Client: My target comes from Methanosarcina DNA polymerase IV: MKISGSLDILVESVHGSLLKHHFLFKTVTLIVRFEDFSTYTRSRTLPIWTSDLFVIKRTAIQLLSEFMGRRKFRFVGVGVTKFRERDERQTLITDFP

My starting nanobody is: QVQLVESGGGLAQAGGSLRLSCAASGRTDIIYMMAWFRQPPGKEREFVAAGDRSLGETYYADSVKGRFTISRDNAKNTVYLQMNSLKPEDTAVYYCAAVVRYALFFSFSLGYWGQGTQVTVSS

Here is the predicted structure of the unmutated complex.
């Protein structure tokens, strides 16, 4: 199975859900399970809060890279954690001296 | 938790049409997106098409864009792949797959697959 098409669909799913709920995230998580049922989870916490699709994809690819080889995947999952609400618009008393 | 059953495969002539069906059962409430993949003879499985529950977001591989259309019947928990203008290179085993939520928000996995249905397109 070509993993790039599966990864793209997963990343799009994560990103679409983030935008719908107006969240930023800081940590990308990958889970893989091979045909022999061995299961691995990897995470990477970013230096910034973001909702950027490309950041999710690049980070997921980096996490997946240690598992690329001859073993075939039975299951691949992508997620994000460490959420923070996006403040799309904010007017505060502190905005005025 | 989710079972997927494909149907509708078979033999077609180049330029012809086929419609594939994928019925989902079990925990269908966790399905975020349904997808079609295919495995041509001697090649790795490749992405074909996908759509969310409302079909507000749909995705197509470049090789099928304009020829294949994903649709669904939510009352039957069934997704369809209408394949028009078939080419011999569309010959493959076609698989239905489900993108499901596997944790709280924003975590998705692709681990539920049907057994596949053979599509053969002769010249």
């Amino acid at each position: 199975m070509k993993i790039s098409g599966s990864l793209d669909i997963l990343v799009e799913s994560v990103h679409g859900s983030l935008l719908k709920h107006h969240f930023l995230f800081k940590t990308v998580t990958l889970i893989v399970r091979f045909e022999d049922f061995s299961t691995y989870t990897r995470s990477r916490t970013l230096p910034i809060w973001t909702s950027d699709l490309f950041v999710i994809k690049r980070t997921a690819i980096q996490l997946l890279s240690e598992f690329m080889g001859r073993r075939k995947f039975r299951f691949v999952g992508v997620g994000v954690t460490k959420f923070r609400e996006r403040d799309e618009r904010q007017t505060l008393i502190t905005d005025f001296p | 938790q989710v079972q997927l059953v494909e149907s509708g495969g078979g033999l077609a002539q180049a330029g012809g049409s086929l419609r594939l069906s994928c019925a989902a059962s079990g925990r269908t409430d966790i399905i975020y997106m349904m997808a079609w993949f295919r495995q041509p003879p001697g090649k790795e499985r490749e992405f074909v098409a996908a759509g969310d529950r409302s079909l507000g977001e749909t995705y197509y591989a470049d090789s099928v864009k304009g020829r294949f259309t994903i649709s669904r019947d939510n009352a039957k928990n069934t997704v369809y792949l209408q394949m028009n203008s078939l080419k011999p290179e569309d010959t493959a085993v076609y698989y239905c797959a489900a993108v499901v939520r596997y944790a709280l928000f924003f975590s998705f996995s692709l681990g539920y697959w049907g057994q596949g249905t053979q599509v053969t397109v002769s010249s």

How does it sit?

Consultant: Everything here, structures and outcomes alike, comes from a prediction model, and real binding may differ. Numbering runs sequentially along each chain.

The binder's CDR3 lies along a target strand, with Phe106, Phe108 and Leu110 making backbone hydrogen bonds to target Val80, Val78 and Val76, respectively. Their side chains rest against the neighbouring target helix, from Ser6 to His21. Binder Tyr32, Phe37, Phe47 and Tyr59 also meet that helix, while Tyr102 and Ser109 lie on the strands.

Client: What comes of swapping the binder's glutamate 57 to threonine and serine 107 to histidine?

Consultant: Computed binding goes up. Position 57, in CDR2, has no lasting target contact either way. Ser107 only grazes target Val78, Gly79 and Val80, whereas histidine settles over Gly79, plausibly filling space that glycine leaves open. Binder Tyr59 also gains a hydrogen bond to target Glu12. Neither swap can take sole credit, and both enter the parent sequence, the best design so far.

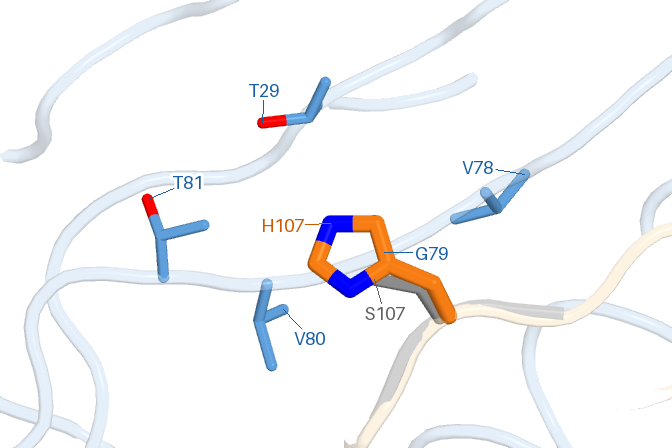
Serine 107 to histidine near target Val78, Gly79 and Val80, with the old side chain gray, the new one orange and target residues blue. Throughout, dashed lines are the polar contacts of just the one model drawn; some don't hold up in repeat predictions, and the text doesn't count them.

Client: And methionine 33 to lysine, in CDR1?

Consultant: Predicted affinity is essentially unchanged, so methionine stays. It brushes target Ile9 and Ser13, while lysine leans more fully on Ile9. Other contacts with the helix are traded, apparently evening out.

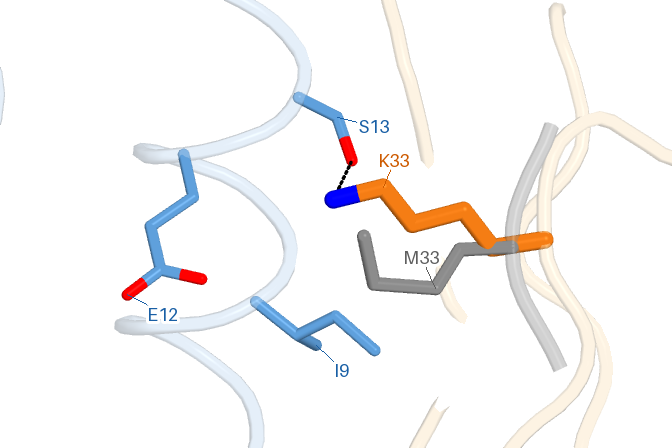
Methionine 33 to lysine beside target Ile9, Glu12 and Ser13.

Client: What about phenylalanine 105 to proline?

Consultant: This mutant is a better predicted binder and becomes the parent sequence. Phe105 skims target Val80 and Phe83, proline skims only Val80, and binder Tyr102 loses target Gly77. The contacts don't explain the gain; proline may stiffen CDR3 just before the stretch that pairs with the target.

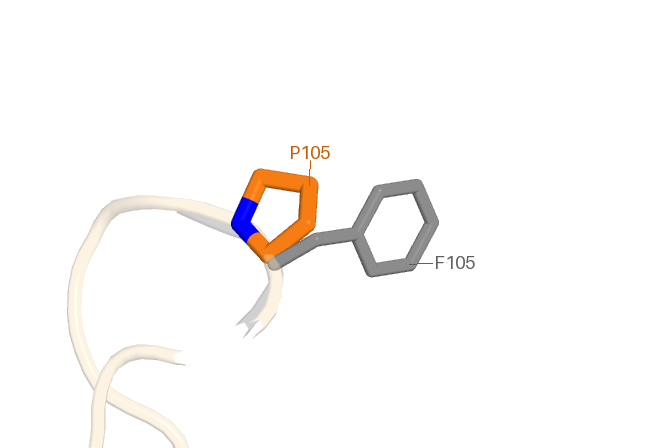
Phenylalanine 105 to proline, with no target residue close enough to be drawn.

Client: How does histidine 107 to phenylalanine fare?

Consultant: It ranks worse, and histidine stays. Histidine covers target Gly79 and Val80; phenylalanine spreads across Thr29, Ile31, Gly77, Val78 and Gly79. Binder Tyr102 loses its contact with target Ile31, so the larger ring may be competing with a neighbour.

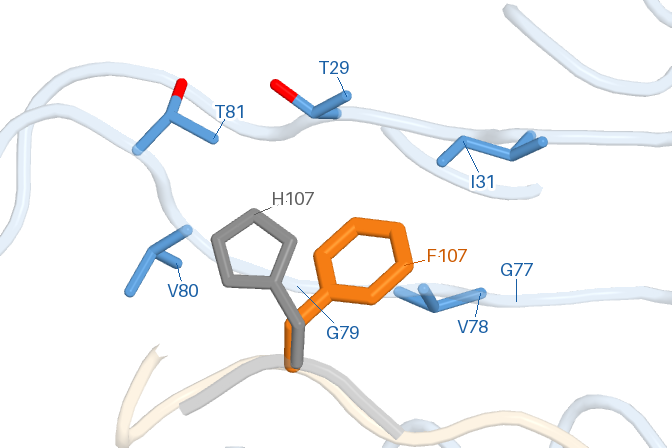
Histidine 107 to phenylalanine over target Thr29, Ile31 and Gly77 to Thr81.

Client: Alanine 50 to methionine, with leucine 110 to histidine?

Consultant: Predicted affinity decreases sharply, and the pair is dropped. In the parent sequence, Ala50 in CDR2 lies just within reach of target Ile9, and Leu110 nestles against Ser6 and Leu10. The mutant cannot be placed reliably. Crowding at 50 or a polar ring at 110 could be responsible.

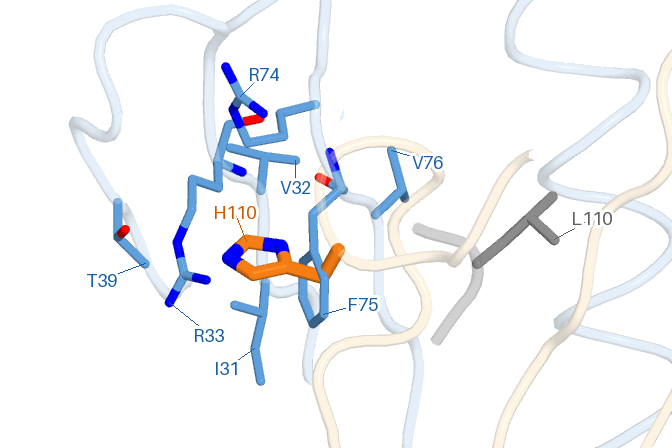
Leucine 110 to histidine, overlaid on the earlier design's pose, near target Arg74, Phe75 and Val76.

Client: What does tyrosine 32 to aspartate do?

Consultant: The modelled interaction gets weaker, so tyrosine is kept. Its ring lies against target Ser13, and aspartate offers that residue a hydrogen bond instead. The bond probably cannot repay the lost ring surface and the cost of partly burying a charge.

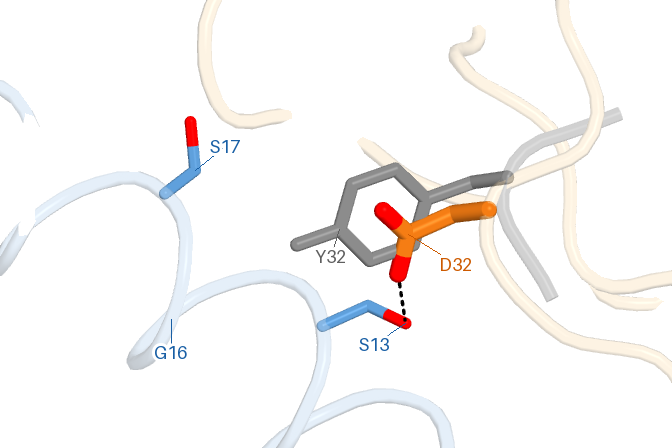
Tyrosine 32 to aspartate beside target Ser13, Gly16 and Ser17.

Client: And histidine 107 to glutamine?

Consultant: That gives a poorer predicted binder, which is set aside. Glutamine keeps target Gly79 and hydrogen-bonds to Thr29, but gives up Val80. Taken with phenylalanine, this suggests the site prefers a compact ring to a bulkier one or a flexible chain.

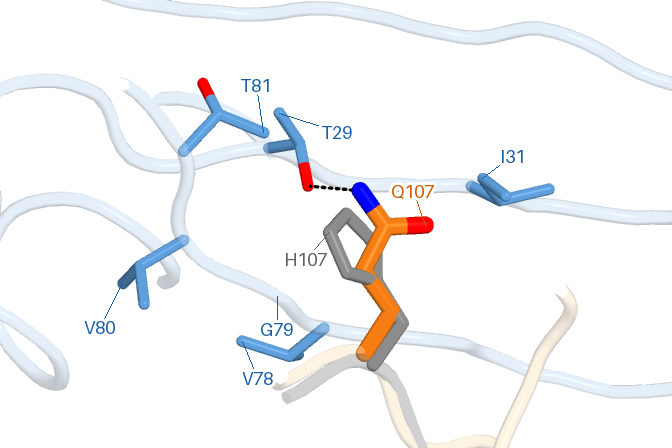
Histidine 107 to glutamine near target Thr29, Gly79 and Val80.

Client: How about serine 109 to asparagine?

Consultant: Computed binding goes down, and serine remains. Both side chains touch target Phe75, so the contacts offer little explanation. Asparagine's low preference for strand geometry may matter in this paired stretch.

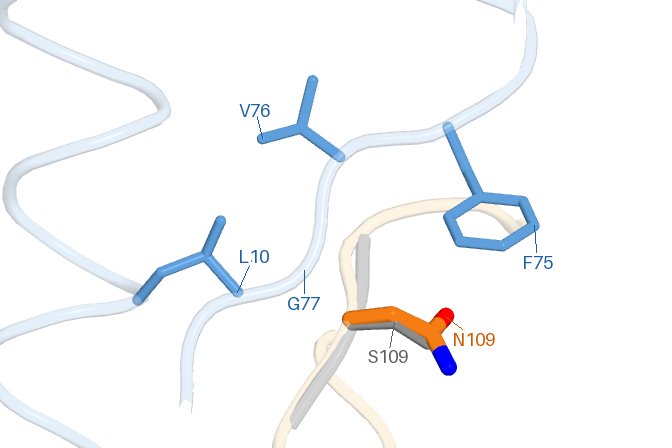
Serine 109 to asparagine beside target Phe75, Val76 and Gly77.

Client: Suppose methionine 33 to lysine is combined with histidine 107 to phenylalanine?

Consultant: The combination ranks worse and is not kept. Lys33 only grazes the target helix, much as methionine does. Phe107 again spreads onto target Ile31 as binder Tyr102 loses it, and binder Tyr59 lies less closely against target Glu12. The single swaps point to phenylalanine as the likelier cause.

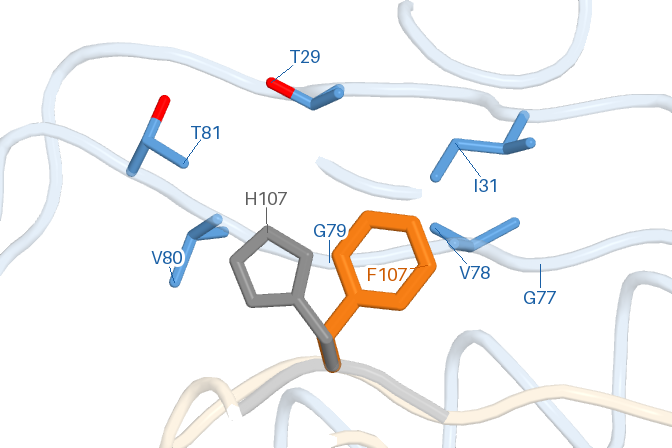
Histidine 107 to phenylalanine in the double mutant, over target Thr29, Ile31 and Gly79.

Client: What happens with phenylalanine 108 to threonine and glycine 111 to methionine?

Consultant: The modelled interaction gets much weaker, and both are discarded. Phe108 rests on target Ser13, Val14 and Ser17 and bonds to Val78's backbone; threonine loses all this and meets Gly79 instead. Gly111 merely skirts target Arg74 and Phe75, but methionine reaches Ser6, Ile9 and Leu10 and bonds to Val76's backbone, resembling Leu110 in the parent sequence. The pose shifts, suggesting that CDR3 slips along the strand.

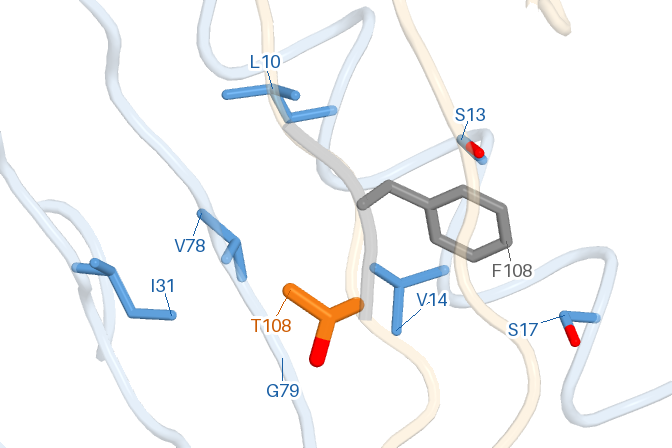
Phenylalanine 108 to threonine among target Ser13, Val14, Ser17, Val78 and Gly79.

Client: Methionine 33 to tyrosine, plus serine 109 to leucine?

Consultant: Predicted affinity decreases, leaving the parent sequence unchanged. Tyr33 sits more firmly on target Ile9 and Ser13 than methionine does, and the binder's framework picks up target Met1 and Lys2. Leu109 touches target Phe75 as serine does, but binder Tyr102 loses that ring. Leucine may crowd it out, though the swaps cannot be separated.

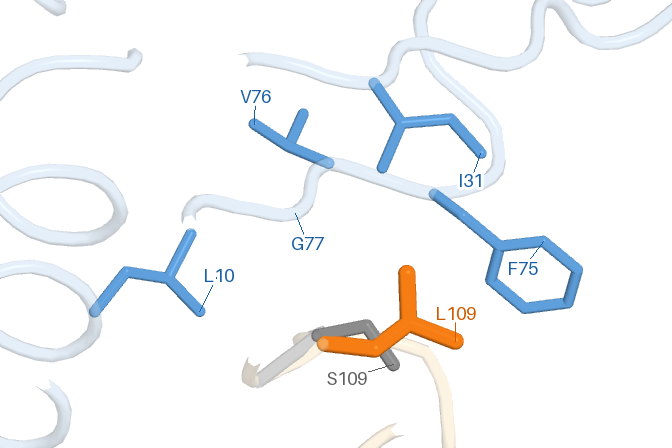
Serine 109 to leucine near target Ile31, Phe75 and Gly77.

Client: And tyrosine 32 to asparagine, with valine 99 to leucine?

Consultant: This is a far poorer predicted binder, so neither carries forward. Asn32, like aspartate, trades ring contact for a hydrogen bond to target Ser13. At the base of CDR3, leucine presses against target Ile9 and Leu10, which valine only brushes. The missing ring probably contributes, and the added bulk may too.

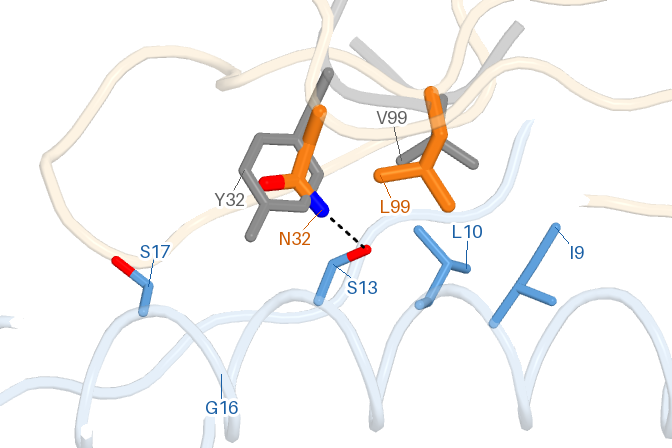
Valine 99 to leucine and tyrosine 32 to asparagine along target Ile9, Leu10, Ser13 and Ser17.

Client: What of methionine 33 to tyrosine alongside leucine 110 to arginine?

Consultant: Computed binding goes down steeply, and the mutant is dropped. No dependable pose emerges, so new contacts are unknown. Tyr33 allows a pose in the earlier mutant, which casts suspicion on arginine, a charged chain where leucine meets the target's nonpolar Leu10.

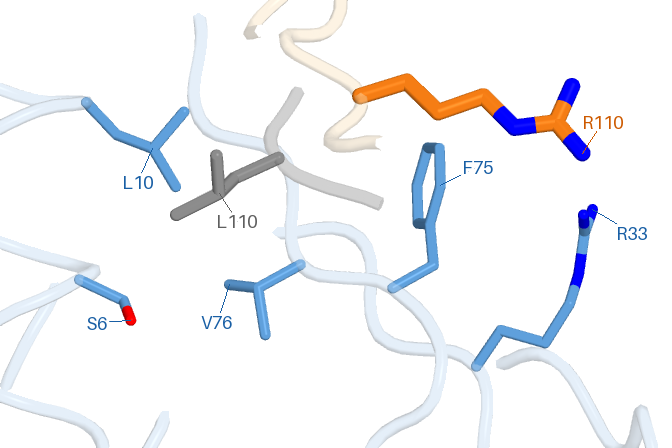
Leucine 110 to arginine, overlaid on the earlier design's pose, near target Ser6, Leu10, Arg33 and Val76.

Client: How do leucine 55 to arginine and serine 109 to threonine fare?

Consultant: The modelled interaction gets stronger, and both join the parent sequence. Leu55 in CDR2 has no consistent target contact, while arginine lightly touches Glu12 and Gly16, perhaps drawn by the glutamate's charge. Thr109 keeps target Phe75 and adds Gly77; its small, branched side chain suits a strand. Binder Tyr32 also gains target Ser17, and Val99 and Leu110 close on target Ile9. Either swap, or both, could be responsible.

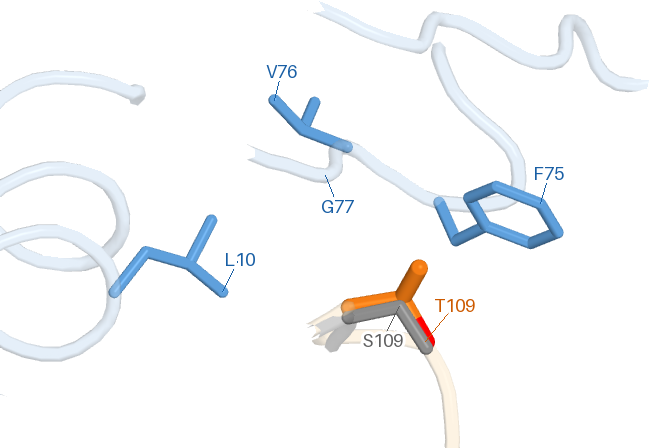
Serine 109 to threonine beside target Phe75, Val76 and Gly77.

Client: Leucine 110 to asparagine, with glycine 111 to isoleucine?

Consultant: The mutant ranks far worse and is not adopted. Its placement is too uncertain to read contacts from. Asparagine removes the nonpolar group facing target Ile9 and Leu10, and isoleucine adds bulk where glycine passes Arg74 and Phe75; either might unseat the loop.

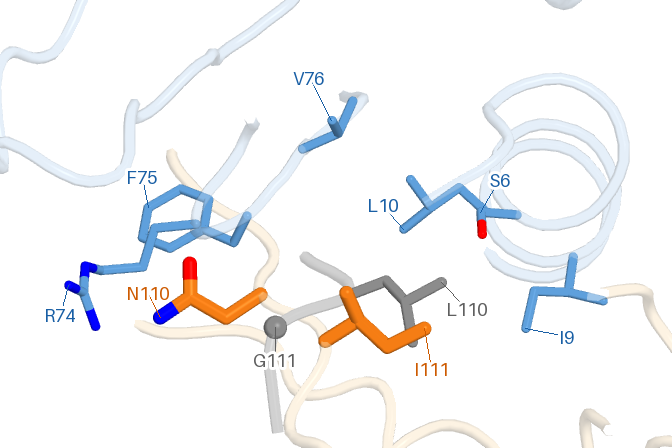
Leucine 110 to asparagine and glycine 111 to isoleucine, overlaid on the earlier design's pose, near target Ile9, Leu10, Arg74 and Phe75.

Client: And leucine 110 to tyrosine?

Consultant: Predicted affinity decreases greatly, so leucine stays. Tyrosine still meets target Ser6, Ile9 and Leu10 and adds a hydrogen bond to Ser6's backbone, but the backbone bond to Val76 disappears. Binder Phe37 loses target Gly5 and Ile9, and Tyr59 its bond to target Glu12, while the framework gains the target's N-terminus. The ring seems too large to fit without disturbing the strand pairing.

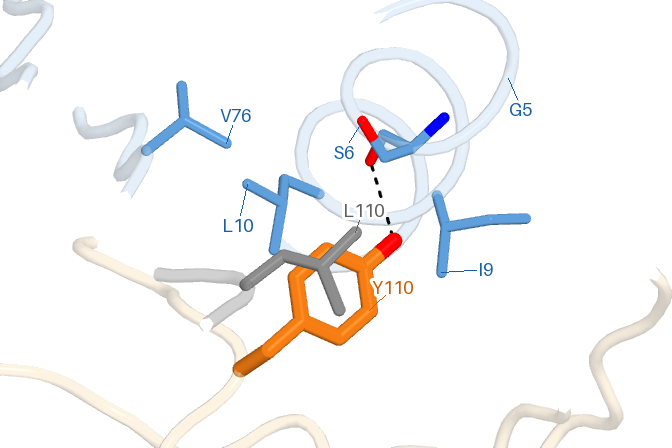
Leucine 110 to tyrosine among target Ser6, Ile9, Leu10 and Val76.

Client: Which design comes out best overall?

Consultant: The one carrying Arg55, Thr57, Pro105, His107 and Thr109. It ranks far better than the start and has a confidently predicted interface: QVQLVESGGGLAQAGGSLRLSCAASGRTDIIYMMAWFRQPPGKEREFVAAGDRSRGTTYYADSVKGRFTISRDNAKNTVYLQMNSLKPEDTAVYYCAAVVRYALPFHFTLGYWGQGTQVTVSS

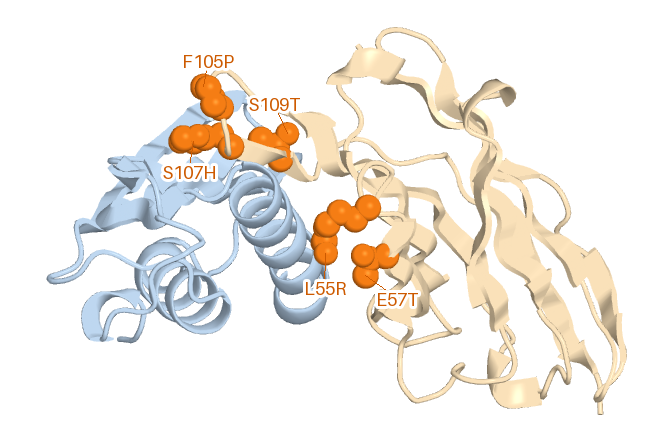
The whole final complex, with the target pale blue, the binder pale orange and side chains that differ from the start as orange spheres.

Client: So what does this target want from a binder?

Consultant: The predictions favor a CDR3 paired with the backbone of target Val76, Val78 and Val80, presenting nonpolar side chains to the helix. Binder position 110 wants leucine, since every mutant replacing it is a far poorer predicted binder. Phe106 and Phe108 supply broad aromatic contact, though 106 is never varied and 108 never alone.

Between these anchors, the predictions favor histidine at 107 over target Gly79 and a small residue such as threonine at 109, with room left for binder Tyr102. Proline suits 105. Along the helix, keep the binder's Tyr32 ring and Tyr59's hydrogen bond to target Glu12.

Avoid polar or oversized residues at 110, small polar ones at 32 and, more tentatively, extra bulk at 99 or 111. Added contacts or hydrogen bonds alone do not ensure stronger predicted binding, particularly when they displace existing ones.